Minibinder design against the Eggerthella lenta bifunctional autolysin

A leucine on a loop of the target stood out at this site, with several side chains of the starting 70-residue minibinder gathered around it. The target was the bifunctional autolysin of Eggerthella lenta, possibly a single domain of it. All structures and effects described here were predicted by computation, and none was checked by experiment.

Target sequence: MRDRSQRLHWIETLIGKDRQEARRNNALVIPTDDGDMAIAFSSIVEVVAASRVQPLALLPEQFCGVLFRGNELAPIVDTRAPDTGPGHVVLVEGEGCLLGLQFYGTPYVVDLDETEHALLAIERRPSFPSETLPLLDIDAVAKALLALD

Starting binder: QKPLSWKEVKEIVLAVKEYFKKNGIPPEDKIEPAAIANMLKTRGIEPTPENIRKAQIIIDEVIELYRRGA

Co-folded model of the target and the binder:
């Protein structure tokens, strides 16, 4: 990968190929302040540059901004303290609601059927062995962060 | 300013986008308080003076985003 735009495009291409194949159980692994965390491809809407995130007044404190996407609006949570480098946002859908997870650094792809993993709600510290990959429960994360009933 | 819930923020931004689609972006940076009250009512938000003021803050920021081509 020569630059950030090419890396982002490559990641989007991989997600598109997985959806076409339909039977693979892949996840995108993103780096966060709490370590690497996996997001099932089935929950991912798209991955975009963090430069598309817009600040907005009066947002709940857990959100660093919003992202406009057609007729939809997504709140963005930063999974790591802001860094001087460029970031990315993985847009996910949980509980029928759009949510963005902003991250920095290089994501990678794993096959969940070949990787030891366990579900994790974002507000709870992992208690798993270091080689067990946390898989974010996107419905639970959306419910907590968006204050859904 | 006390923050709004995510639902409230989302509904205000969507109402503003719908208003701009129907009426265009105002020549000035402000929309009339009566129009703001109607936007809030349509989205199920009580149009109290405080909610109108909060909505105006968000509206002003959305106008700036449209001016910059967001």
């Amino acid at each position: 990968m020569r630059d950030r735009s090419q890396r982002l495009h490559w990641i989007e291409t991989l997600i598109g190929k997985d959806r076409q194949e339909a039977r693979r159980n892949n996840a995108l692994v993103i780096p966060t302040d709490d370590g690497d965390m996996a997001i099932a491809f089935s929950s991912i809407v798209e991955v975009v540059a963090a430069s598309r995130v817009q600040p907005l007044a009066l947002l709940p404190e857990q959100f660093c901004g919003v992202l406009f996407r057609g007729n939809e609006l997504a709140p963005i949570v930063d999974t790591r303290a802001p860094d001087t480098g460029p970031g990315h946002v993985v847009l996910v859908e949980g509980e029928g609601c759009l949510l963005g997870l902003q991250f920095y650094g290089t994501p990678y792809v794993v096959d969940l059927d070949e990787t030891e993993h366990a579900l994790l709600a974002i507000e709870r510290r992992p208690s798993f062995p270091s080689e067990t990959l946390p898989l974010l429960d996107i419905d639970a994360v959306a419910k907590a962060l968006l204050a859904l009933d | 300013q006390k923050p709004l819930s995510w639902k409230e923020v989302k509904e205000i931004v969507l109402a503003v986008k719908e208003y701009f689609k129907k009426n265009g972006i105002p020549p000035e940076d402000k929309i009339e308080p009566a129009a703001i009250a109607n936007m809030l009512k349509t989205r199920g938000i009580e149009p109290t003076p405080e909610n109108i003021r909060k909505a105006q803050i968000i509206i002003d920021e959305v106008i700036e985003l449209y001016r910059r081509g967001a």

That leucine, target Leu58, was met by binder Gln1, Leu4, Lys54, Ile57 and Ile58. From helix 1, binder Trp6 lay in a hydrophobic patch including target Leu59, Val66 and Leu73, while binder Val13 and Lys17 reached target Phe68. Each variant was made from the best design so far, called the template, and compared with it. Mutations were carried forward only where stated.

1. V13F + L65M left predicted affinity about the same. The larger binder Phe13 kept valine's contacts with target Phe68 and Leu73 and extended to Asn71 and Glu72. In helix 3, binder Met65 touched target Gln54 and Phe68, as leucine had. Binder Lys17 lost its contact with target Phe68, which may have offset any gain.

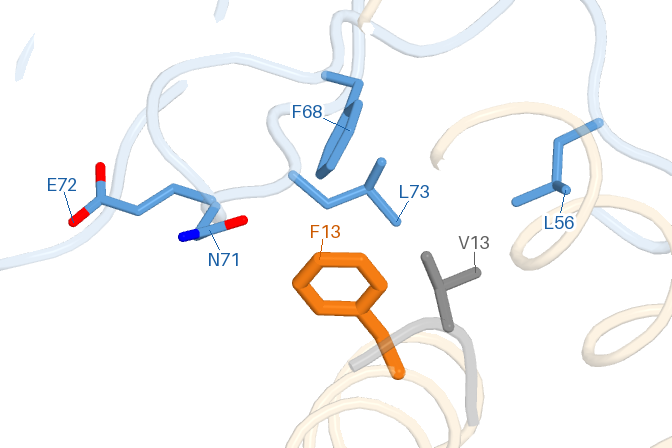
V13F near target Phe68, Asn71, Glu72 and Leu73, with the old side chain gray, the new one orange and target residues blue. Throughout, dashed lines are the polar contacts of just the one model drawn; some don't hold up in repeat predictions, and the text doesn't count them.

2. K17W + I58W made no clear difference to predicted affinity. Binder Trp17 stayed against target Phe68 but lacked lysine's hydrogen bond to the Gly70 backbone. Binder Trp58 exchanged target Leu58 for Leu56 and Ala57, bonding to the Ala57 backbone while binder Glu61 lost its own bond there. One bonding partner seemed simply to have replaced another.

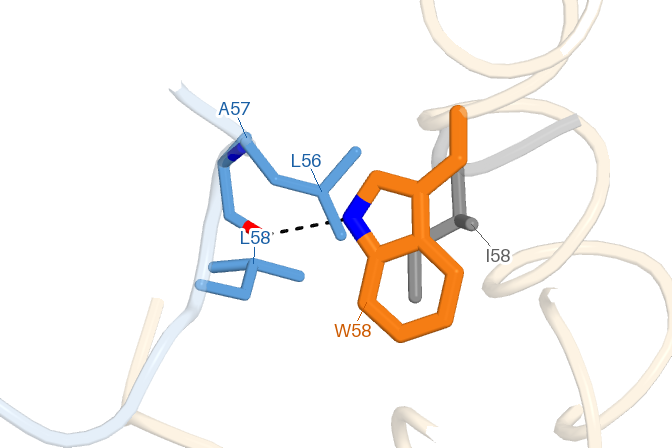
I58W beside target Leu56, Ala57 and Leu58.

3. With Q1V + K17F, predicted affinity was essentially unchanged. Binder Val1 touched target Leu58, as glutamine had. Binder Phe17 lay against target Phe68 without the Gly70 hydrogen bond, and binder Val13 lost touch with that target ring. Again an aromatic residue at position 17 appeared to be tolerated.

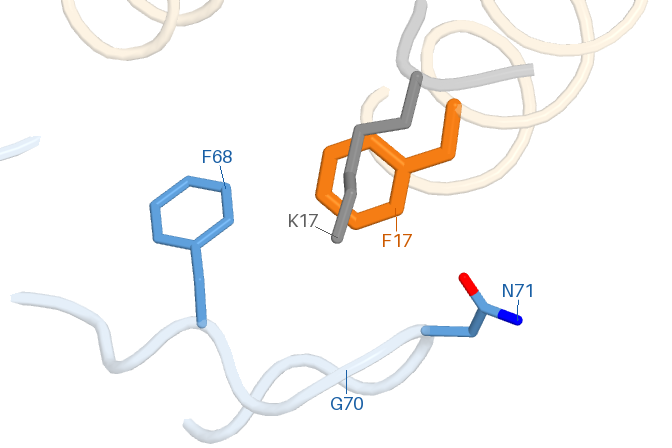
K17F with target Phe68, Gly70 and Asn71.

4. K17R + K54F gave much lower predicted affinity. Binder Arg17 reproduced lysine's contacts, and Phe54 in helix 3 still met target Leu58. However, binder Ile58 came away from that leucine, and binder Glu61 lost its bond to target Ala57. The bulky ring may have crowded helix 3 away from the loop, although neither mutation was tried alone.

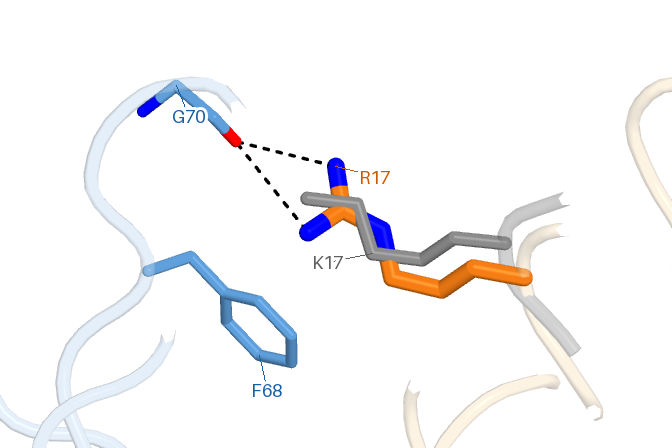
K17R next to target Phe68 and Gly70.

5. Predicted affinity was higher for E61Q + L65Y, which became the template. Binder Gln61 kept glutamate's contacts with target Leu56 and Ala57, including the backbone hydrogen bond. A neutral amide can donate to a backbone carbonyl and is cheaper to bury than a charge, which may have helped. Binder Tyr65 replaced leucine with a ring against target Gln54 and Phe68, and binder Trp6 gained target Phe63. Either mutation could have been responsible.

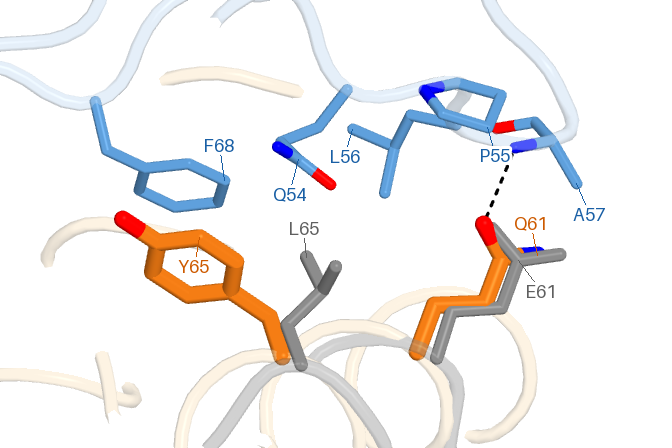
E61Q and L65Y with target Gln54, Pro55, Leu56, Ala57 and Phe68.

6. V9H + E64A resulted in lower predicted affinity. In helix 1, binder Val9 had touched only target Leu59, whereas histidine also reached Leu56 and Leu58 and hydrogen-bonded to the Ala57 backbone. Binder position 64 had no steady target contact before or after. The contacts did not explain the decline; removing the glutamate may have affected the binder itself.

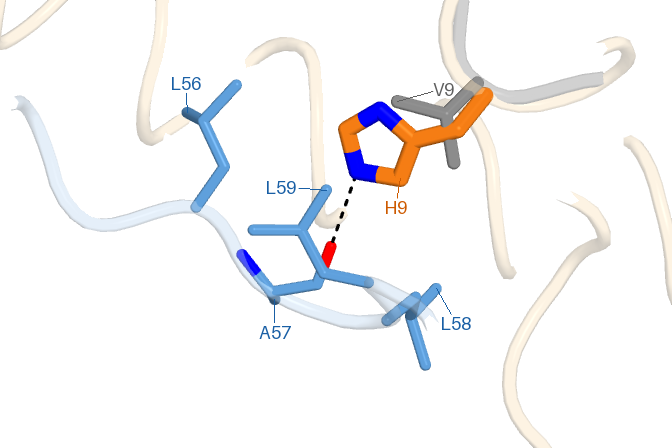
V9H among target Leu56, Ala57, Leu58 and Leu59.

7. K17M + Y66L held predicted affinity about level. Binder Met17 traded lysine's bond to target Gly70 for nonpolar contact with Phe68, apparently an even exchange. Binder position 66 had no lasting contact with the target as either residue.

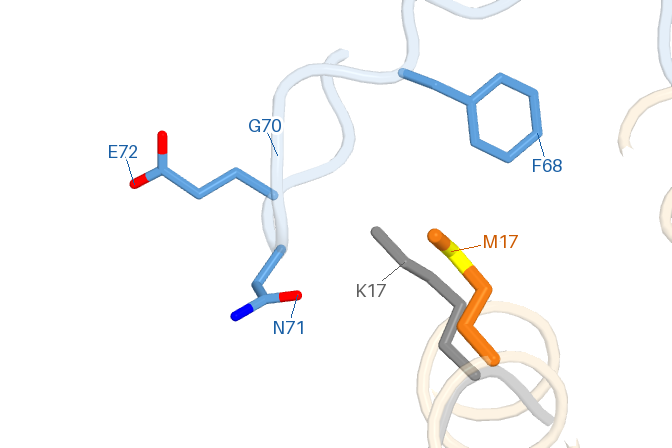
K17M near target Phe68, Gly70, Asn71 and Glu72.

8. For K17A + Q61I, predicted affinity was far lower. The complex could not be modelled reliably, so the new contacts were unknown. Neither new side chain could replace the binder's hydrogen bonds to target Gly70 and Ala57. Since other variants had shed the Gly70 bond harmlessly, isoleucine at 61 was the likelier cause, though alanine's short reach may have contributed.

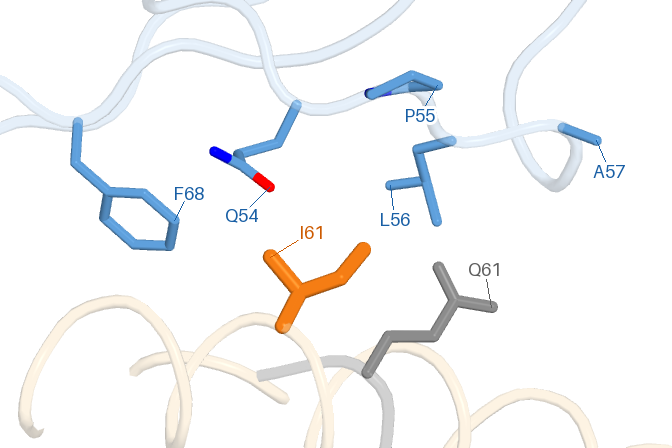
Q61I with target Gln54, Pro55, Leu56, Ala57 and Phe68.

9. K54I + I57M also had much lower predicted affinity. Both new side chains still touched target Leu58, but binder Leu4 and Ile58 no longer did, and the backbone hydrogen bond between binder Leu4 and that leucine disappeared. Side-chain shape here seemed to matter more than added hydrophobicity.

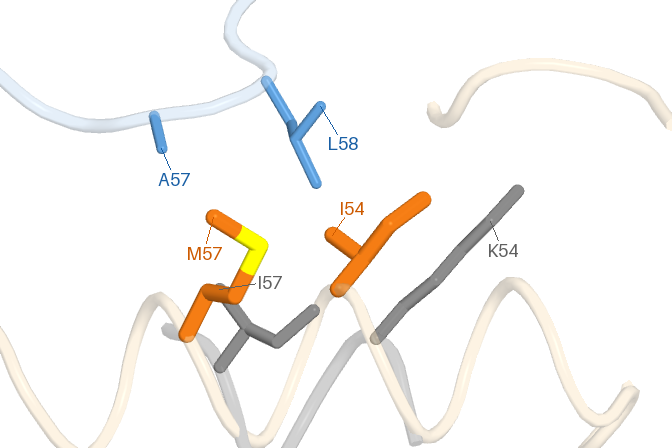
K54I and I57M beside target Ala57 and Leu58.

10. Q61N + R68L came out lower in predicted affinity. The shorter binder Asn61 kept the backbone bond to target Ala57 but no longer rested against that residue. Binder Leu68 could not make arginine's hydrogen bond to target Gln54, and binder Trp6 lost target Phe63. Both long polar side chains may have been useful.

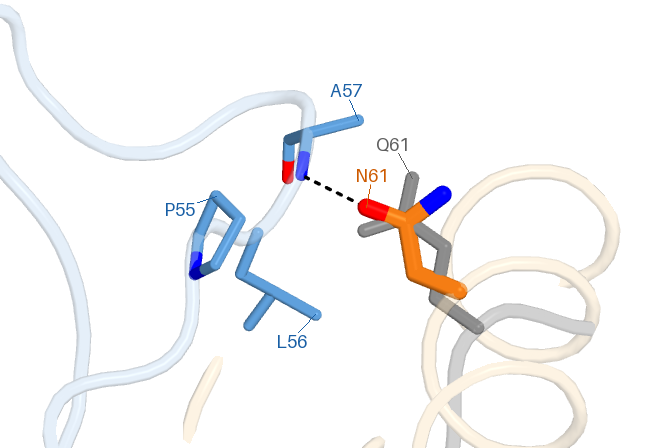
Q61N near target Pro55, Leu56 and Ala57.

11. Predicted affinity was lower with L14V + Y65F. Binder Leu14 had only grazed target Asn71, and valine made no steady contact. Binder Phe65 kept tyrosine's partners, target Gln54 and Phe68, but binder Trp6 again lost target Phe63. The missing hydroxyl or valine's weaker helix propensity could have been responsible.

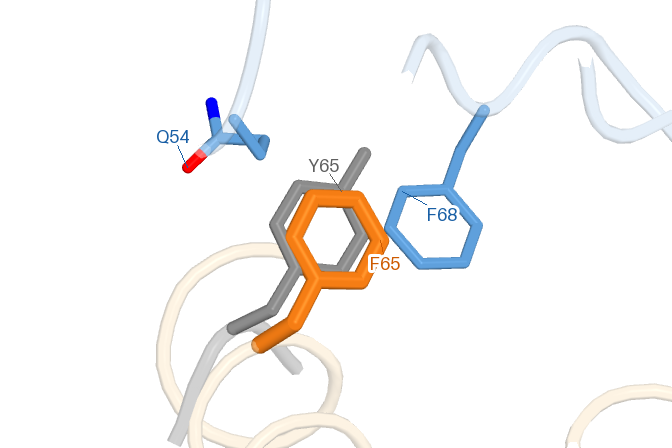
Y65F with target Gln54 and Phe68.

12. V9H + K17M yielded higher predicted affinity and became the template. Binder His9 again extended beyond valine's reach to target Leu56 and Leu58 and bonded to the Ala57 backbone. Histidine offers a flat face and a hydrogen-bonding edge, plausibly suiting a leucine-rich loop with accessible backbone. Binder Met17 gave up target Gly70 for Phe68 and Asn71, while binder Lys10 reached target Leu73 and binder Lys21 bonded to target Asn71. Neither mutation had helped with its earlier partner, so the gain may have needed both, or E64A may have masked a benefit of His9.

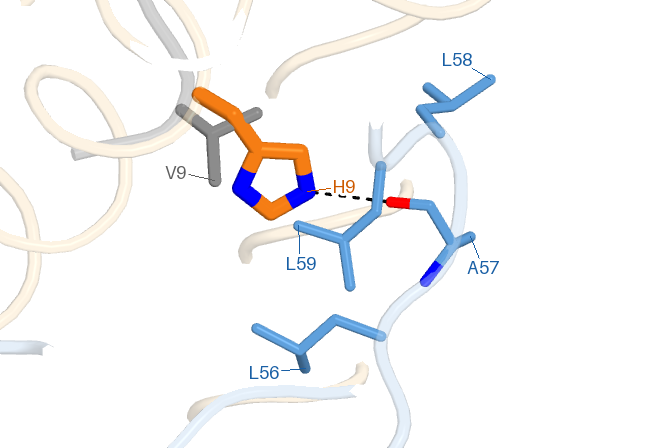
V9H against target Leu56, Ala57, Leu58 and Leu59.

13. Q1L + V16A had higher predicted affinity and was adopted as the template. Binder position 1 only brushed target Leu58 before and after, and position 16 had no steady target contact. The sole gain was binder Pro3 settling against target Leu58. The contacts explained little, though alanine may have stabilized helix 1.

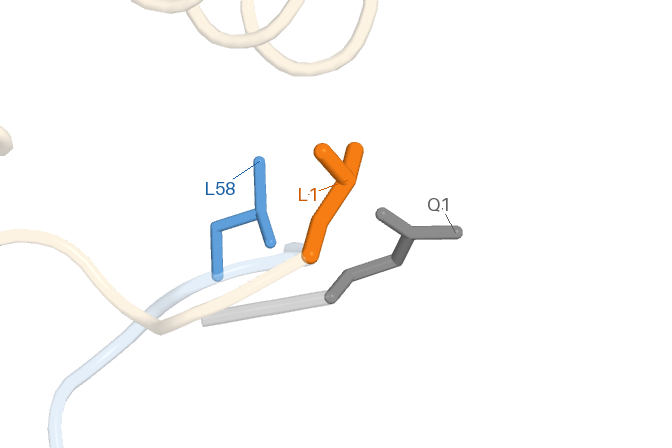
Q1L near target Leu58.

14. S5P + Q61R led to lower predicted affinity. Binder Pro5, like serine, only skimmed target Pro60. Binder Arg61 lost glutamine's backbone bond and made little contact with target Leu56 and Ala57, while binder Arg68 lost its bond to target Gln54. A long, charged side chain probably fitted poorly at 61.

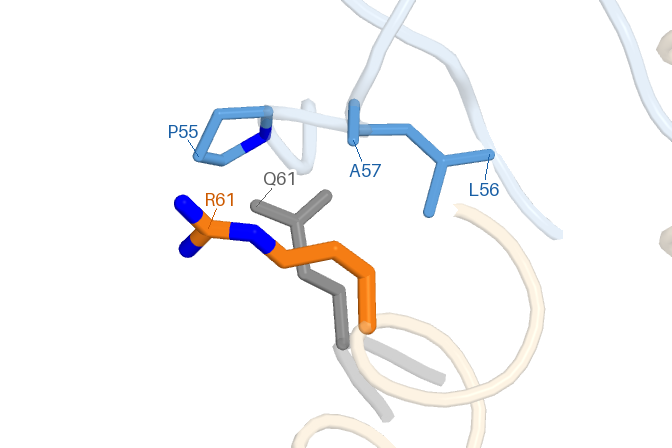
Q61R beside target Pro55, Leu56 and Ala57.

15. With H9K + L14K, predicted affinity was much lower. No dependable binding mode emerged. Binder His9 had sat among target Leu56, Leu58 and Leu59, where a lysine charge would probably be costly to bury. Binder Leu14 had been only marginally in touch with target Asn71 and Leu73, but its loss may have contributed.

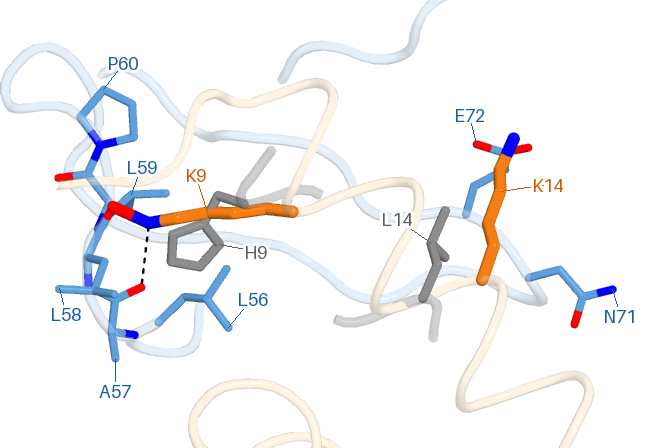
H9K and L14K with the target loop from Leu56 to Pro60 and target Asn71 and Glu72.

16. I57E + I58W likewise gave far lower predicted affinity. Both binder isoleucines had flanked target Leu58, and the variant could not be placed on the target with confidence. I58W had been tolerated on the starting design, which pointed to the charge at 57, although tryptophan might now have competed with binder His9 for the same loop.

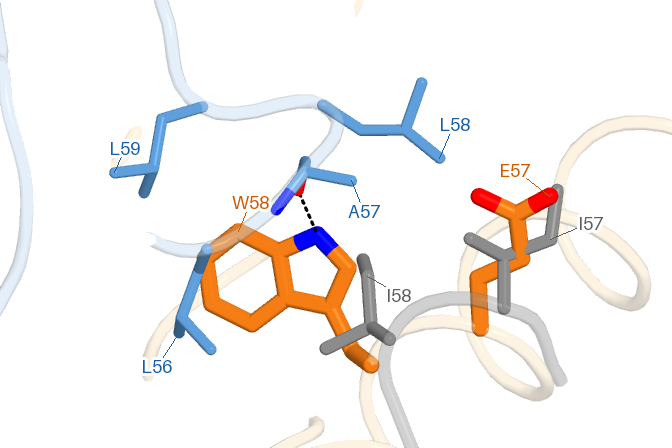
I57E and I58W near target Leu56, Ala57, Leu58 and Leu59.

17. Predicted affinity was much lower for W6Y + H9M. Binder Tyr6 added a hydrogen bond to the target Leu73 backbone but lost tryptophan's contacts with target Val66 and Ala74. Binder Met9 kept histidine's leucine contacts without its bond to target Ala57, and binder Pro3 and Ile57 came off target Leu58. The new bond apparently could not offset these losses, whose separate costs remained unknown.

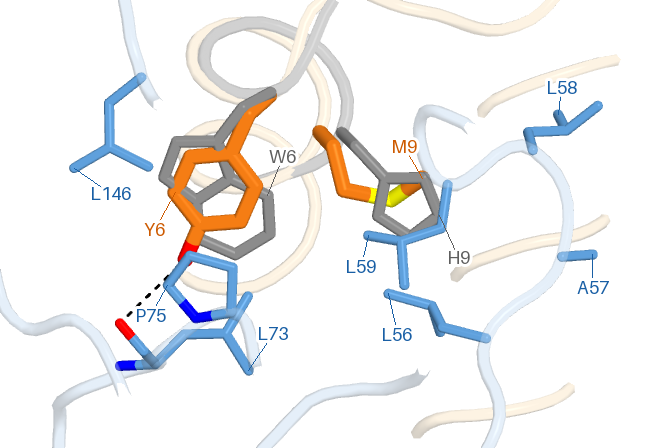
W6Y and H9M with target Leu56 to Leu59, Leu73, Pro75 and Leu146.

18. L1V + P3Y was lower in predicted affinity. Binder Val1 remained at the fringe of target Leu58. Binder Tyr3 kept proline's contact with that leucine and spread to target Leu59 and Glu61, but binder Ile57 lost target Leu58. Proline's rigidity may have been worth more than the extra surface.

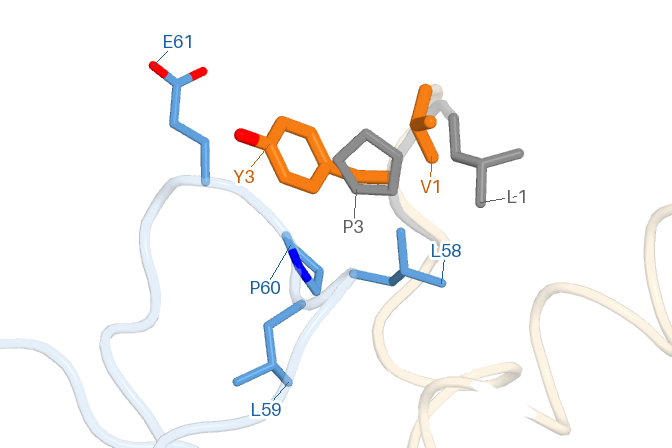
L1V and P3Y beside target Leu58, Leu59, Pro60 and Glu61.

19. K54P + Y65V produced no appreciable change in predicted affinity. Binder Pro54 touched target Leu58 more lightly than lysine had, and binder Pro3 and Ile57 withdrew from it. Binder Val65 still met target Gln54 and Phe68, and binder Val62 gained target Phe68, perhaps in compensation. In this setting, tyrosine at 65 was evidently dispensable.

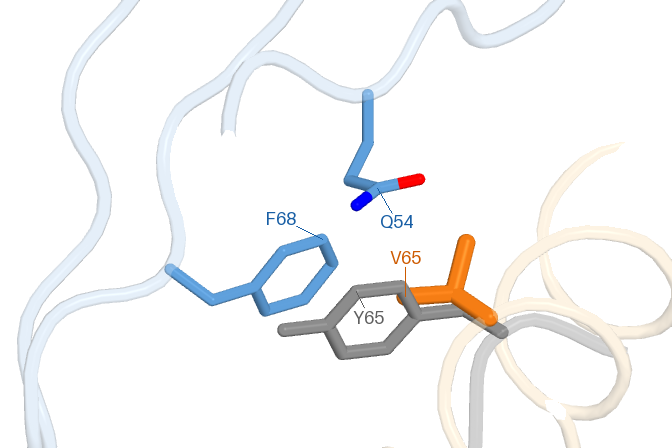
Y65V with target Gln54 and Phe68.

The best design was variant 13, carrying Q1L + V9H + V16A + K17M + E61Q + L65Y. Its predicted affinity was much higher than that of the starting binder, and its interface was modelled with confidence.

Final binder: LKPLSWKEHKEIVLAAMEYFKKNGIPPEDKIEPAAIANMLKTRGIEPTPENIRKAQIIIDQVIEYYRRGA

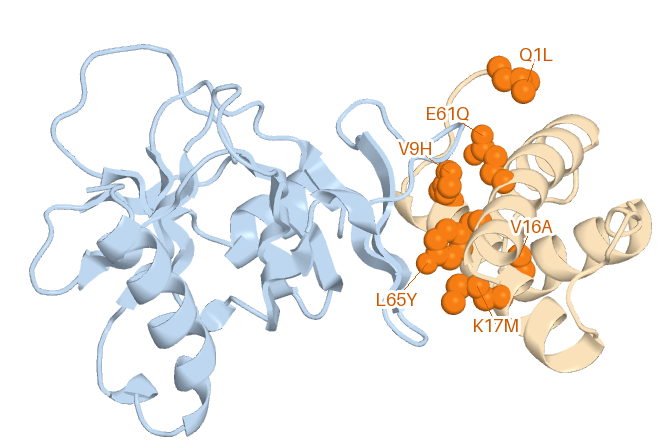
The whole final complex, with the target pale blue, the binder pale orange and side chains that differ from the start as orange spheres.

Against this target, the predictions favored nonpolar packing combined with hydrogen bonds to the loop backbone. Binder Trp6 covered the hydrophobic patch formed by target Leu59, Phe63, Val66, Leu73, Ala74, Pro75 and Leu146. Binder Pro3, Lys54, Ile57 and Ile58 surrounded target Leu58, with binder Leu4 bonding to its backbone. Binder His9 and Gln61 supplied moderately sized polar side chains able to bond to target Ala57. Around target Phe68, binder positions 13, 17 and 65 accepted varied hydrophobic or aromatic residues, while binder Lys21 and Arg68 added peripheral bonds to target Asn71 and Gln54.

Because mutations came in pairs, the cautions were inferences. The predictions disfavored a smaller ring at binder position 6, lysine or methionine in place of His9, a charge at 57, phenylalanine or isoleucine at 54, and isoleucine, asparagine or arginine at 61. Extra contacts alone did not reliably raise predicted affinity, particularly when they came at the expense of the fit around target Ala57 and Leu58.